# Mutating a nanobody against a DUF2442 domain-containing protein

The target, a DUF2442 domain-containing protein from Pseudomonadota: MFPDVIAVETLPDYCLLLTFANNEQKRFDMKPYLHATVFQPLKDPNIFNRAHVDYGTVAWSDDIDIAPETLYSLSV

The starting nanobody (VHH): QVQLQESGGGSVQAGGSLRLSCVASGSLSNDWFMDWYRQAPGKQRELVAGIYDDGSTFYGDFVKGRFTISRDNAKNTVYLQMDSLKPEDTAVYYCAAIDVGGKYRLEVYWGHGTQVTVSS

The two are predicted to dock like this:
């Protein structure tokens, strides 16, 4: 079981600052994943900056999100 | 269900080389790629290298041309060639499969890790 994301803030260079329900704050670097077709729209900063919490994880739209386990496992 | 198995770790002297392998088995979507991460004791896990399905690659800043990632799609295997190893490369190295197929959700699957130890 991985803690839910309760807050997200976008940082320069396609990074996210995440706050988790266990009070940890971690950074997630999205750059490696922007090569995937579904995530290529996020290269536009106007789209990337729309990151928001949705059902305990981070989403940019109804169609684009990241699993909570992925965020917790890959954030530092 | 995806399963990943790393191999090729071990102990080497500084300046030496190792070749890590990661074999993927199980059900992945049509749209996935493979990364190598590492974690030294007391440190955060960090990205080493990744390779996409189109063959393009990326590397963490600390690699500085010393490591090369490659894949053999016929064997569902990804390799990490590690040259000019330094003591600071000592860590457990994990492969990760990044699956992007299931309705636009990024999901990660982790291997068990393989130890790399570099002596002075």
């Amino acid at each position: 079981m991985f803690p839910d994301v309760i807050a997200v803030e976008t940082l320069p260079d396609y990074c996210l600052l995440l706050t988790f329900a266990n009070n940890e704050q971690k950074r997630f670097d999205m750059k490696p994943y922007l090569h995937a077709t579904v995530f290529q729209p996020l290269k536009d900063p106007n789209i990337f900056n729309r990151a928001h919490v949705d059902y305990g994880t981070v989403a940019w739209s109804d169609d684009i999100d990241i699993a909570p386990e992925t965020l917790y496992s890959l954030s530092v | 269900q995806v399963q990943l198995q790393e191999s090729g770790g071990g102990s080497v002297q500084a300046g030496g080389s190792l070749r890590l392998s990661c074999v993927a088995s199980g059900s992945l979507s049509n749209d996935w790629f493979m990364d190598w991460y590492r974690q030294a004791p007391g440190k955060q896990r960090e990205l080493v290298a990744g390779i996409y399905d189109d063959g393009s690659t990326f590397y963490g800043d600390f690699v500085k041309g010393r490591f090369t990632i490659s894949r053999d799609n016929a064997k569902n295997t990804v390799y990490l060639q590690m040259d000019s190893l330094k003591p600071e490369d000592t860590a457990v190295y994990y492969c990760a499969a990044i699956d992007v197929g299931g309705k636009y959700r990024l999901e990660v699957y982790w291997g068990h890790g393989t130890q790399v130890t570099v002596s002075s």

Residues are numbered sequentially along each chain, without an antibody numbering scheme. The structures are models, and every ranking comes from a computed assessment of the interface, not from measured affinity.

The site combined a helical patch (target P32 to F39) with a strand edge around D65 and a helix carrying T70, S73 and L74. The nanobody's CDR1 and CDR2 sat against target P32, Y33 and H35. CDR3 ran along the strand, with binder R105 forming a salt bridge to target D65 and binder L106 tucked against Y33, F39, I66 and T70.

Mutations always refer to the nanobody. Each variant was made from, and compared with, the best design so far, called the parent.

## CDR2 and the CDR3 contacts along the strand

Y52→S/F58→Y ranked about level with the starting design, which remained the parent. Both original CDR2 rings had rested on target P32, and Y52 had also touched H35 and hydrogen-bonded to the P32 backbone. The variant could not be placed reliably, so its contacts were unknown. The tie hinted that Y52 was dispensable, unless the new tyrosine made up for it.

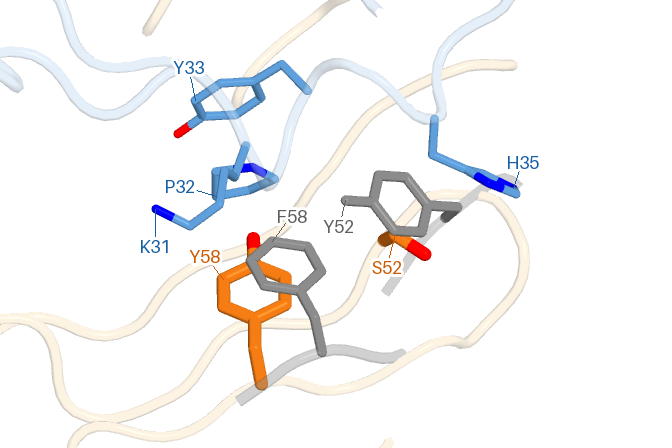
Y52→S/F58→Y near target P32, Y33 and H35, with old side chains in gray, new ones in orange and target residues in blue. Here and below, any dashes link polar atoms that lie close in one sampled model; some don't hold up in repeat predictions, and the text doesn't count them.

Y104→R/V108→Q came out behind in the prediction. In the parent's CDR3, Y104 lay against target V38 and D63, while V108 touched T70 and bonded to it through its backbone. Arginine might seem a natural partner for D63, but the model settled on no dependable arrangement, and either mutation could have been responsible.

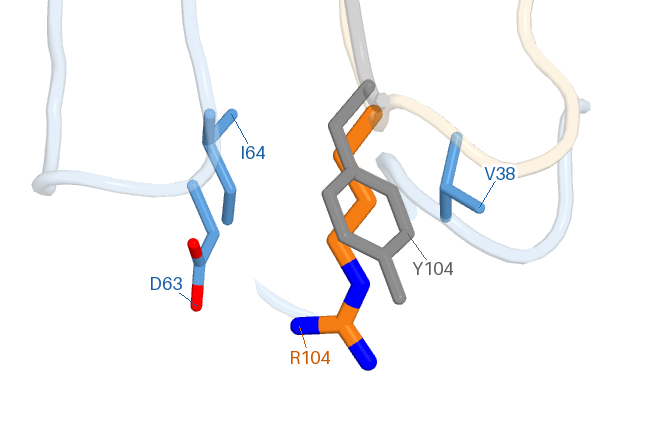
Y104→R beside target V38, D63 and I64.

V108→T alone also ranked lower, again with an uncertain pose. Threonine is nearly the shape of valine and has the same backbone to offer target T70. The likeliest reading is that this position preferred a nonpolar side chain, with the hydroxyl finding no good partner.

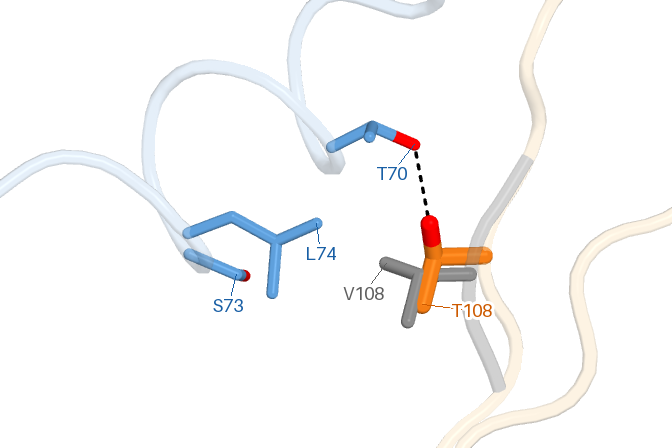
V108→T near target T70, S73 and L74.

Y104→T/R105→Y was a poorer predicted binder. It removed both the ring that had covered target V38 and D63 and the positive charge that had paired with D65. Losing the salt bridge was a plausible cause, though no trustworthy model emerged to show what replaced it.

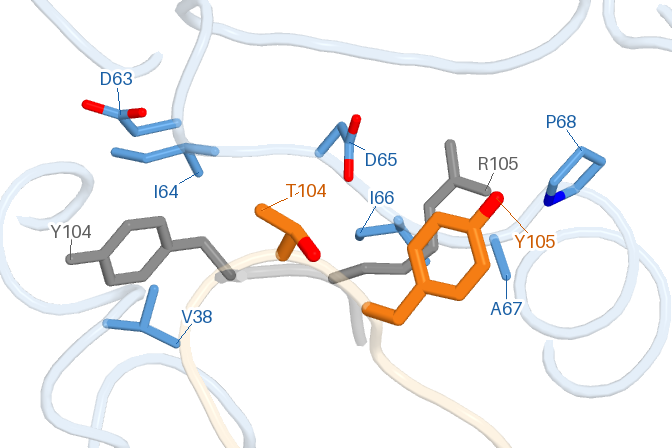
Y104→T/R105→Y along target V38 and D63 to P68.

Y52→A/Y104→N came out ahead in the prediction and became the parent. A52 gave up the tyrosine's contacts with target P32 and H35. N104 still touched V38, and now hydrogen-bonded to the D63 backbone and paired backbone to backbone with D65. Elsewhere, binder D31 reached target A36 and binder V108 reached E69. A small polar residue may have let CDR3 lie closer along the strand, although the two mutations were not tested separately.

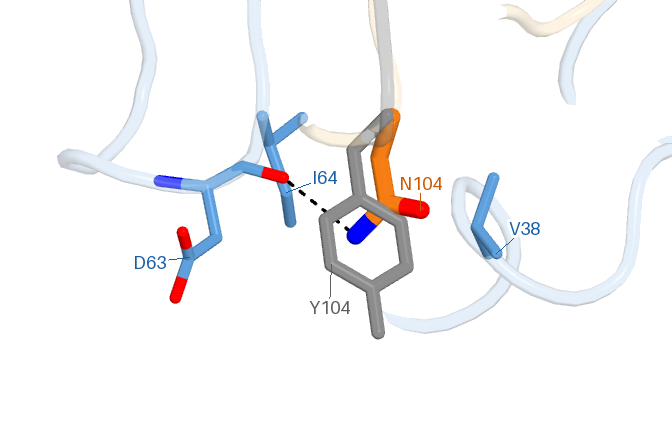
Y104→N next to target V38, D63 and I64.

## Around target H35 to F39, and across to D65

D31→E/D54→F ranked higher and was carried forward. In CDR1, D31 had only leaned on target A36, whereas E31 also packed on T37 and hydrogen-bonded to its side chain and backbone. The extra methylene probably let the carboxylate reach the start of that short helix, where exposed backbone NH groups welcome a negative charge. In CDR2, F54 traded the aspartate's hydrogen bond to target H35 for ring packing against it. Either change, or both, could have helped.

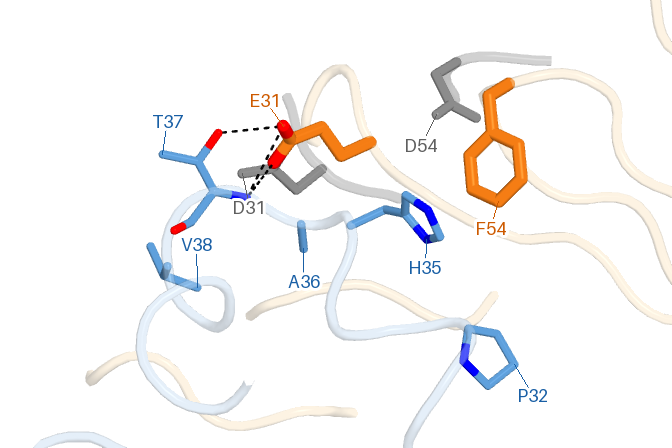
D31→E/D54→F against target H35, A36, T37 and V38.

With V100→L, the design fell far behind in the prediction. This CDR3 residue touched target V38 and F39 both before and after, but binder L106 lost a contact with target M30. The contacts hardly explained so large a drop. Perhaps the longer leucine fitted a tight space badly and nudged the loop.

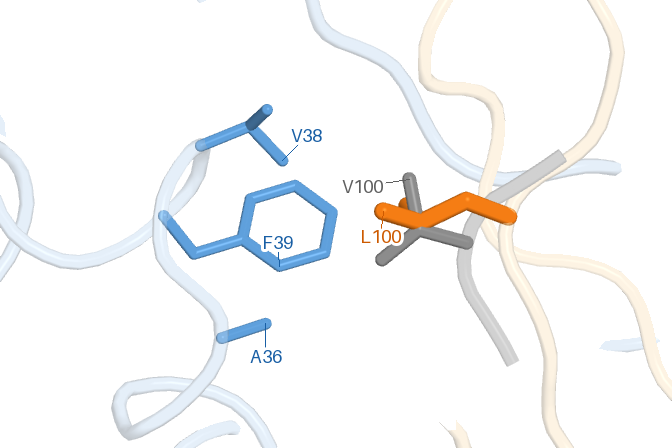
V100→L facing target A36, V38 and F39.

F33→Q/R105→G was a far poorer predicted binder. Binder F33 in CDR1 had packed against target P32 and Y33, and R105 had stretched across D65, I66 and A67 while holding its salt bridge. The variant had no well-defined pose. Removing an aromatic contact and a charge pair together, with a glycine that could loosen CDR3, offered several possible causes.

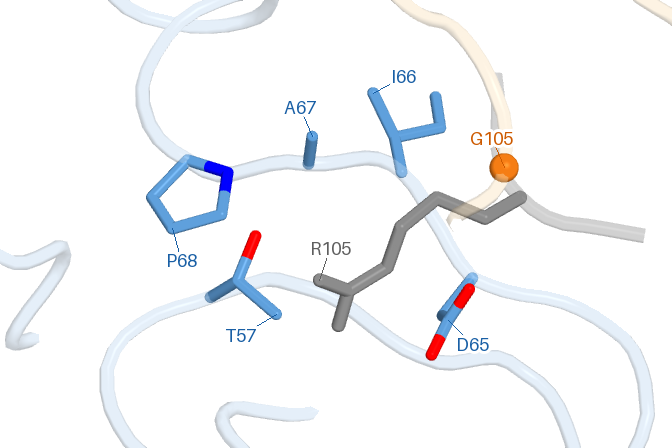
R105→G beside target D65, I66 and A67.

F54→W ranked lower than the parent. Tryptophan packed on target H35 just as phenylalanine had, so the larger ring bought no new partner. It may have fitted less comfortably, but the contacts gave no clear reason.

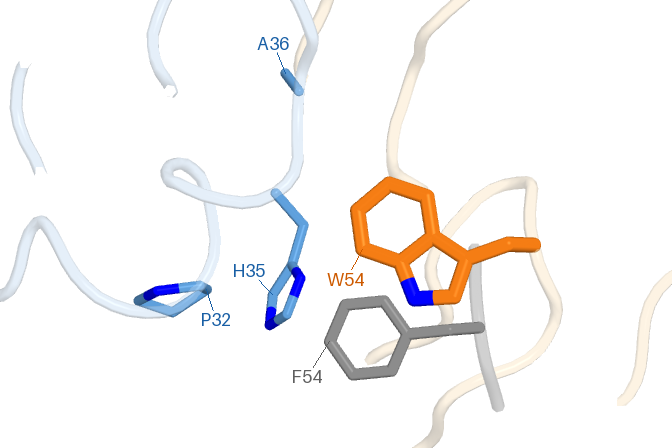
F54→W near target P32, H35 and A36.

D35→T/R105→Q came out far behind in the prediction. Binder position 35 in CDR1 had no consistent target contact with either residue. Q105 lost the salt bridge to target D65 and instead met V38, F39 and the D63 backbone, while binder N104 lost its hold on V38 and D63. Binder V100 shifted from V38 toward A36, and F58 picked up P32. This suggested that CDR3 had slipped out of register without the arginine, though D35→T may have contributed.

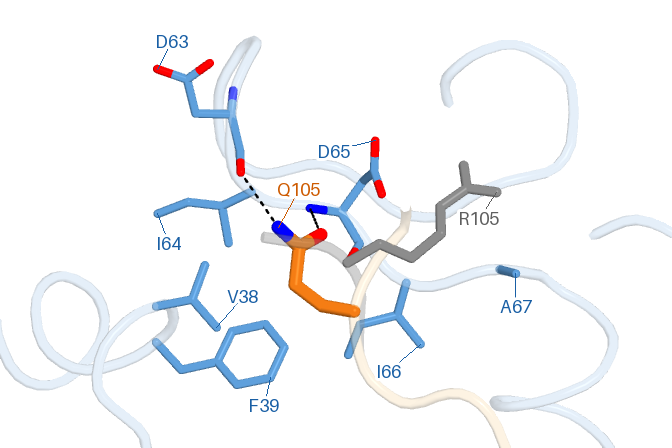
R105→Q among target V38, F39, D63 and D65.

## The P32 and Y33 face and the neighbouring loops

S56→Y was a better predicted binder and took over as the parent. The CDR2 serine had made no lasting contact, but tyrosine packed against target P32 and H35, the same pair that Y52 had once covered. Binder F33 and F54 also gained contact with target A36, and binder D35 formed a hydrogen bond to target Y33. Proline and histidine both offer good surfaces for an aromatic ring, which probably helped seat this whole side of the nanobody.

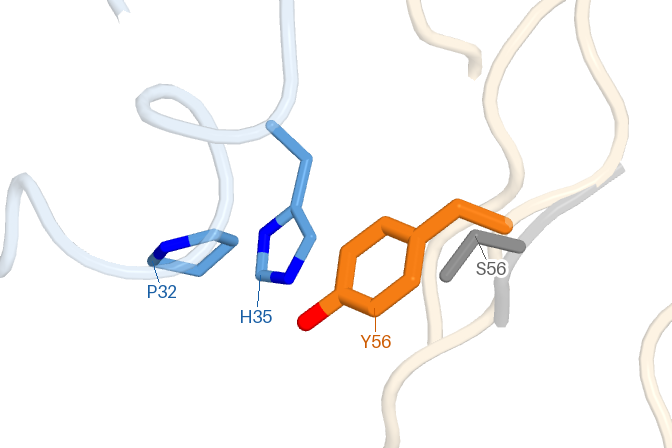
S56→Y by target P32 and H35, with the old binder laid onto the new pose.

F58→R/R105→M ranked far lower. R58 kept the contact with target P32 and added a hydrogen bond to Y33. M105, long but uncharged, gave up the D65 salt bridge and lay against V38, D63 and I64, with its backbone bonded to A67. Binder F33 and F54 lost target A36, and the bond from binder D35 to target Y33 disappeared. The new hydrogen bonds apparently could not offset these losses.

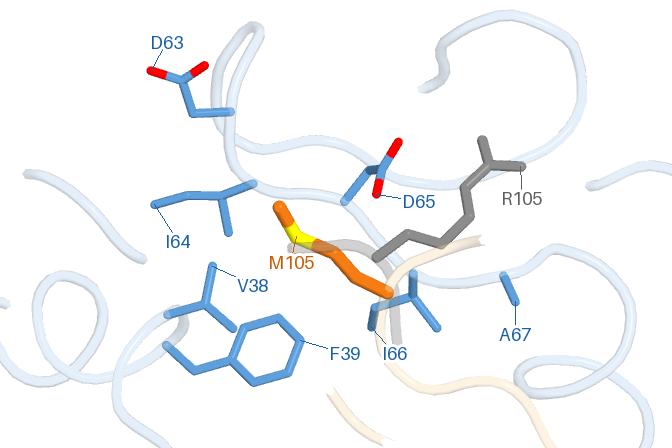
R105→M near target V38, D63, I64, D65 and A67.

N104→L/R105→Y also finished far behind in the prediction. L104 touched only target A67, abandoning V38 and the hydrogen bonds to the D63 and D65 backbones. Y105 packed on V38, F39 and D65 and bonded to A67 through its backbone, but could not form a salt bridge. Binder V100 moved from target F39 toward A36, while F54 lost A36 and I98 lost L74. Greasier side chains seemed a poor substitute for the polar pairing along the strand.

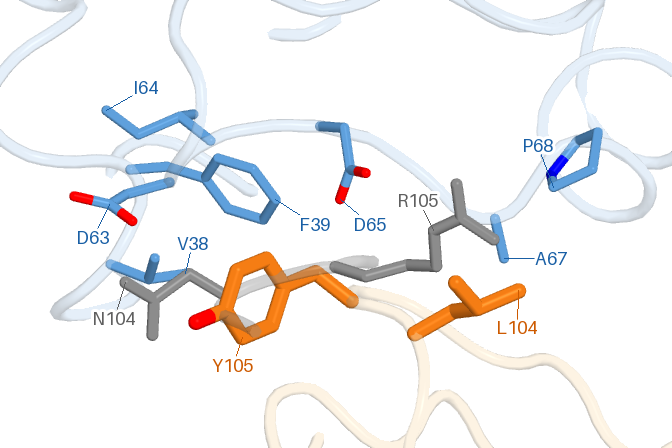
N104→L/R105→Y alongside target V38, F39, D63, D65 and A67.

F33→W/I98→L was a much poorer predicted binder. W33 kept target Y33 and A36 and added a hydrogen bond to the P32 backbone, while L98 in CDR3 touched Y33 and L74 as isoleucine had. Around them, binder D35 lost its bond to target Y33, F54 lost A36 and Y56 lost P32. The bulkier indole may have pushed neighbouring residues off the target.

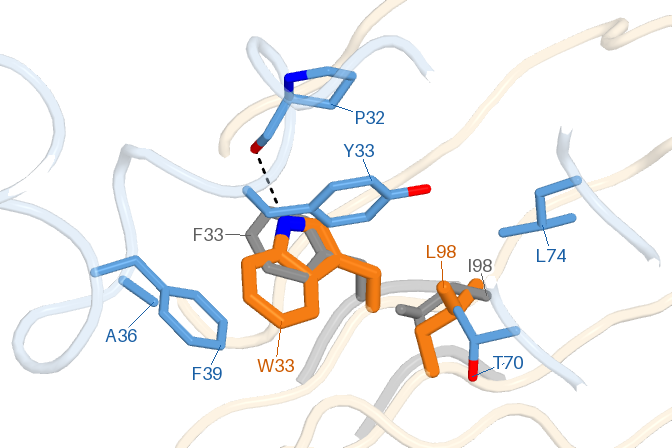
F33→W/I98→L around target P32, Y33, A36 and L74.

I98→L/K103→R came out ahead in the prediction and became the new parent. L98 again kept target Y33 and L74. In CDR3, K103 had only grazed target D63, I64 and D65, and R103 merely brushed D63 and I64. These contacts did not explain the gain or say which mutation supplied it. Leucine was evidently acceptable here, however, making W33 the likelier problem in the previous variant.

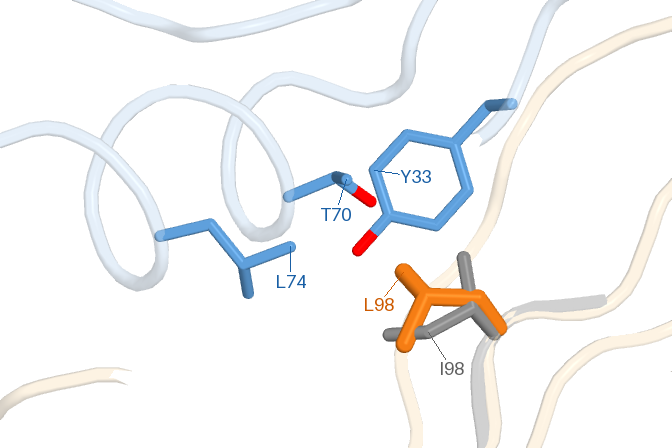
I98→L beside target Y33, T70 and L74.

E31→D/F54→Y ranked far lower, leaving the parent in place. D31 still contacted target A36 and bonded to T37, but lacked the hydrogen bond that E31 had by then made to the V38 backbone. Y54 kept H35 and lost A36. Binder Y56 also came off target P32, although R105 gained I66. A shorter acid and an added hydroxyl could each have disturbed this closely fitted corner.

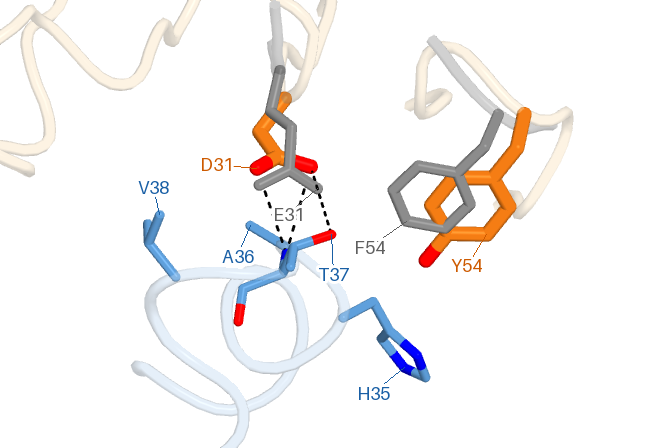
E31→D/F54→Y against target H35, A36, T37 and V38.

## The whole interface

The best design carried D31→E/Y52→A/D54→F/S56→Y/I98→L/K103→R/Y104→N. It was a far better predicted binder than the starting nanobody, and its interface was modelled with confidence.

Its sequence: QVQLQESGGGSVQAGGSLRLSCVASGSLSNEWFMDWYRQAPGKQRELVAGIADFGYTFYGDFVKGRFTISRDNAKNTVYLQMDSLKPEDTAVYYCAALDVGGRNRLEVYWGHGTQVTVSS

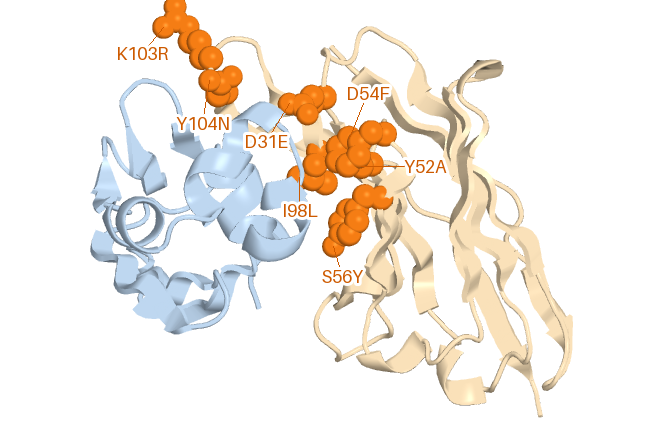
The final complex, with the target in pale blue, the binder in pale orange and side chains that differ from the start as orange spheres.

Against this target, the predictions favored aromatic cover over P32, Y33, H35 and A36, supplied by binder F33, F54, Y56 and F58. Tyrosine at 56 was the one gain traced to a single mutation. Beside those rings, they favored glutamate at binder position 31, long enough to reach the backbone of target T37 and V38.

Along the target's strand, they favored a small polar N104 bonded to the D63 and D65 backbones, and R105 paired with D65. Every variant lacking that arginine ranked lower, although each also carried another mutation. The nonpolar contacts came from binder L98 on target Y33 and L74, V100 on V38 and F39, and V108 on T70. Binder L106 and framework Y37 and W110 also packed into the site, but were never varied.

The predictions argued against extra bulk where a residue already fitted, as with leucine at 100, tryptophan at 54 and probably tryptophan at 33. They also disfavored a polar side chain at 108 and, most likely, any loss of the positive charge facing target D65.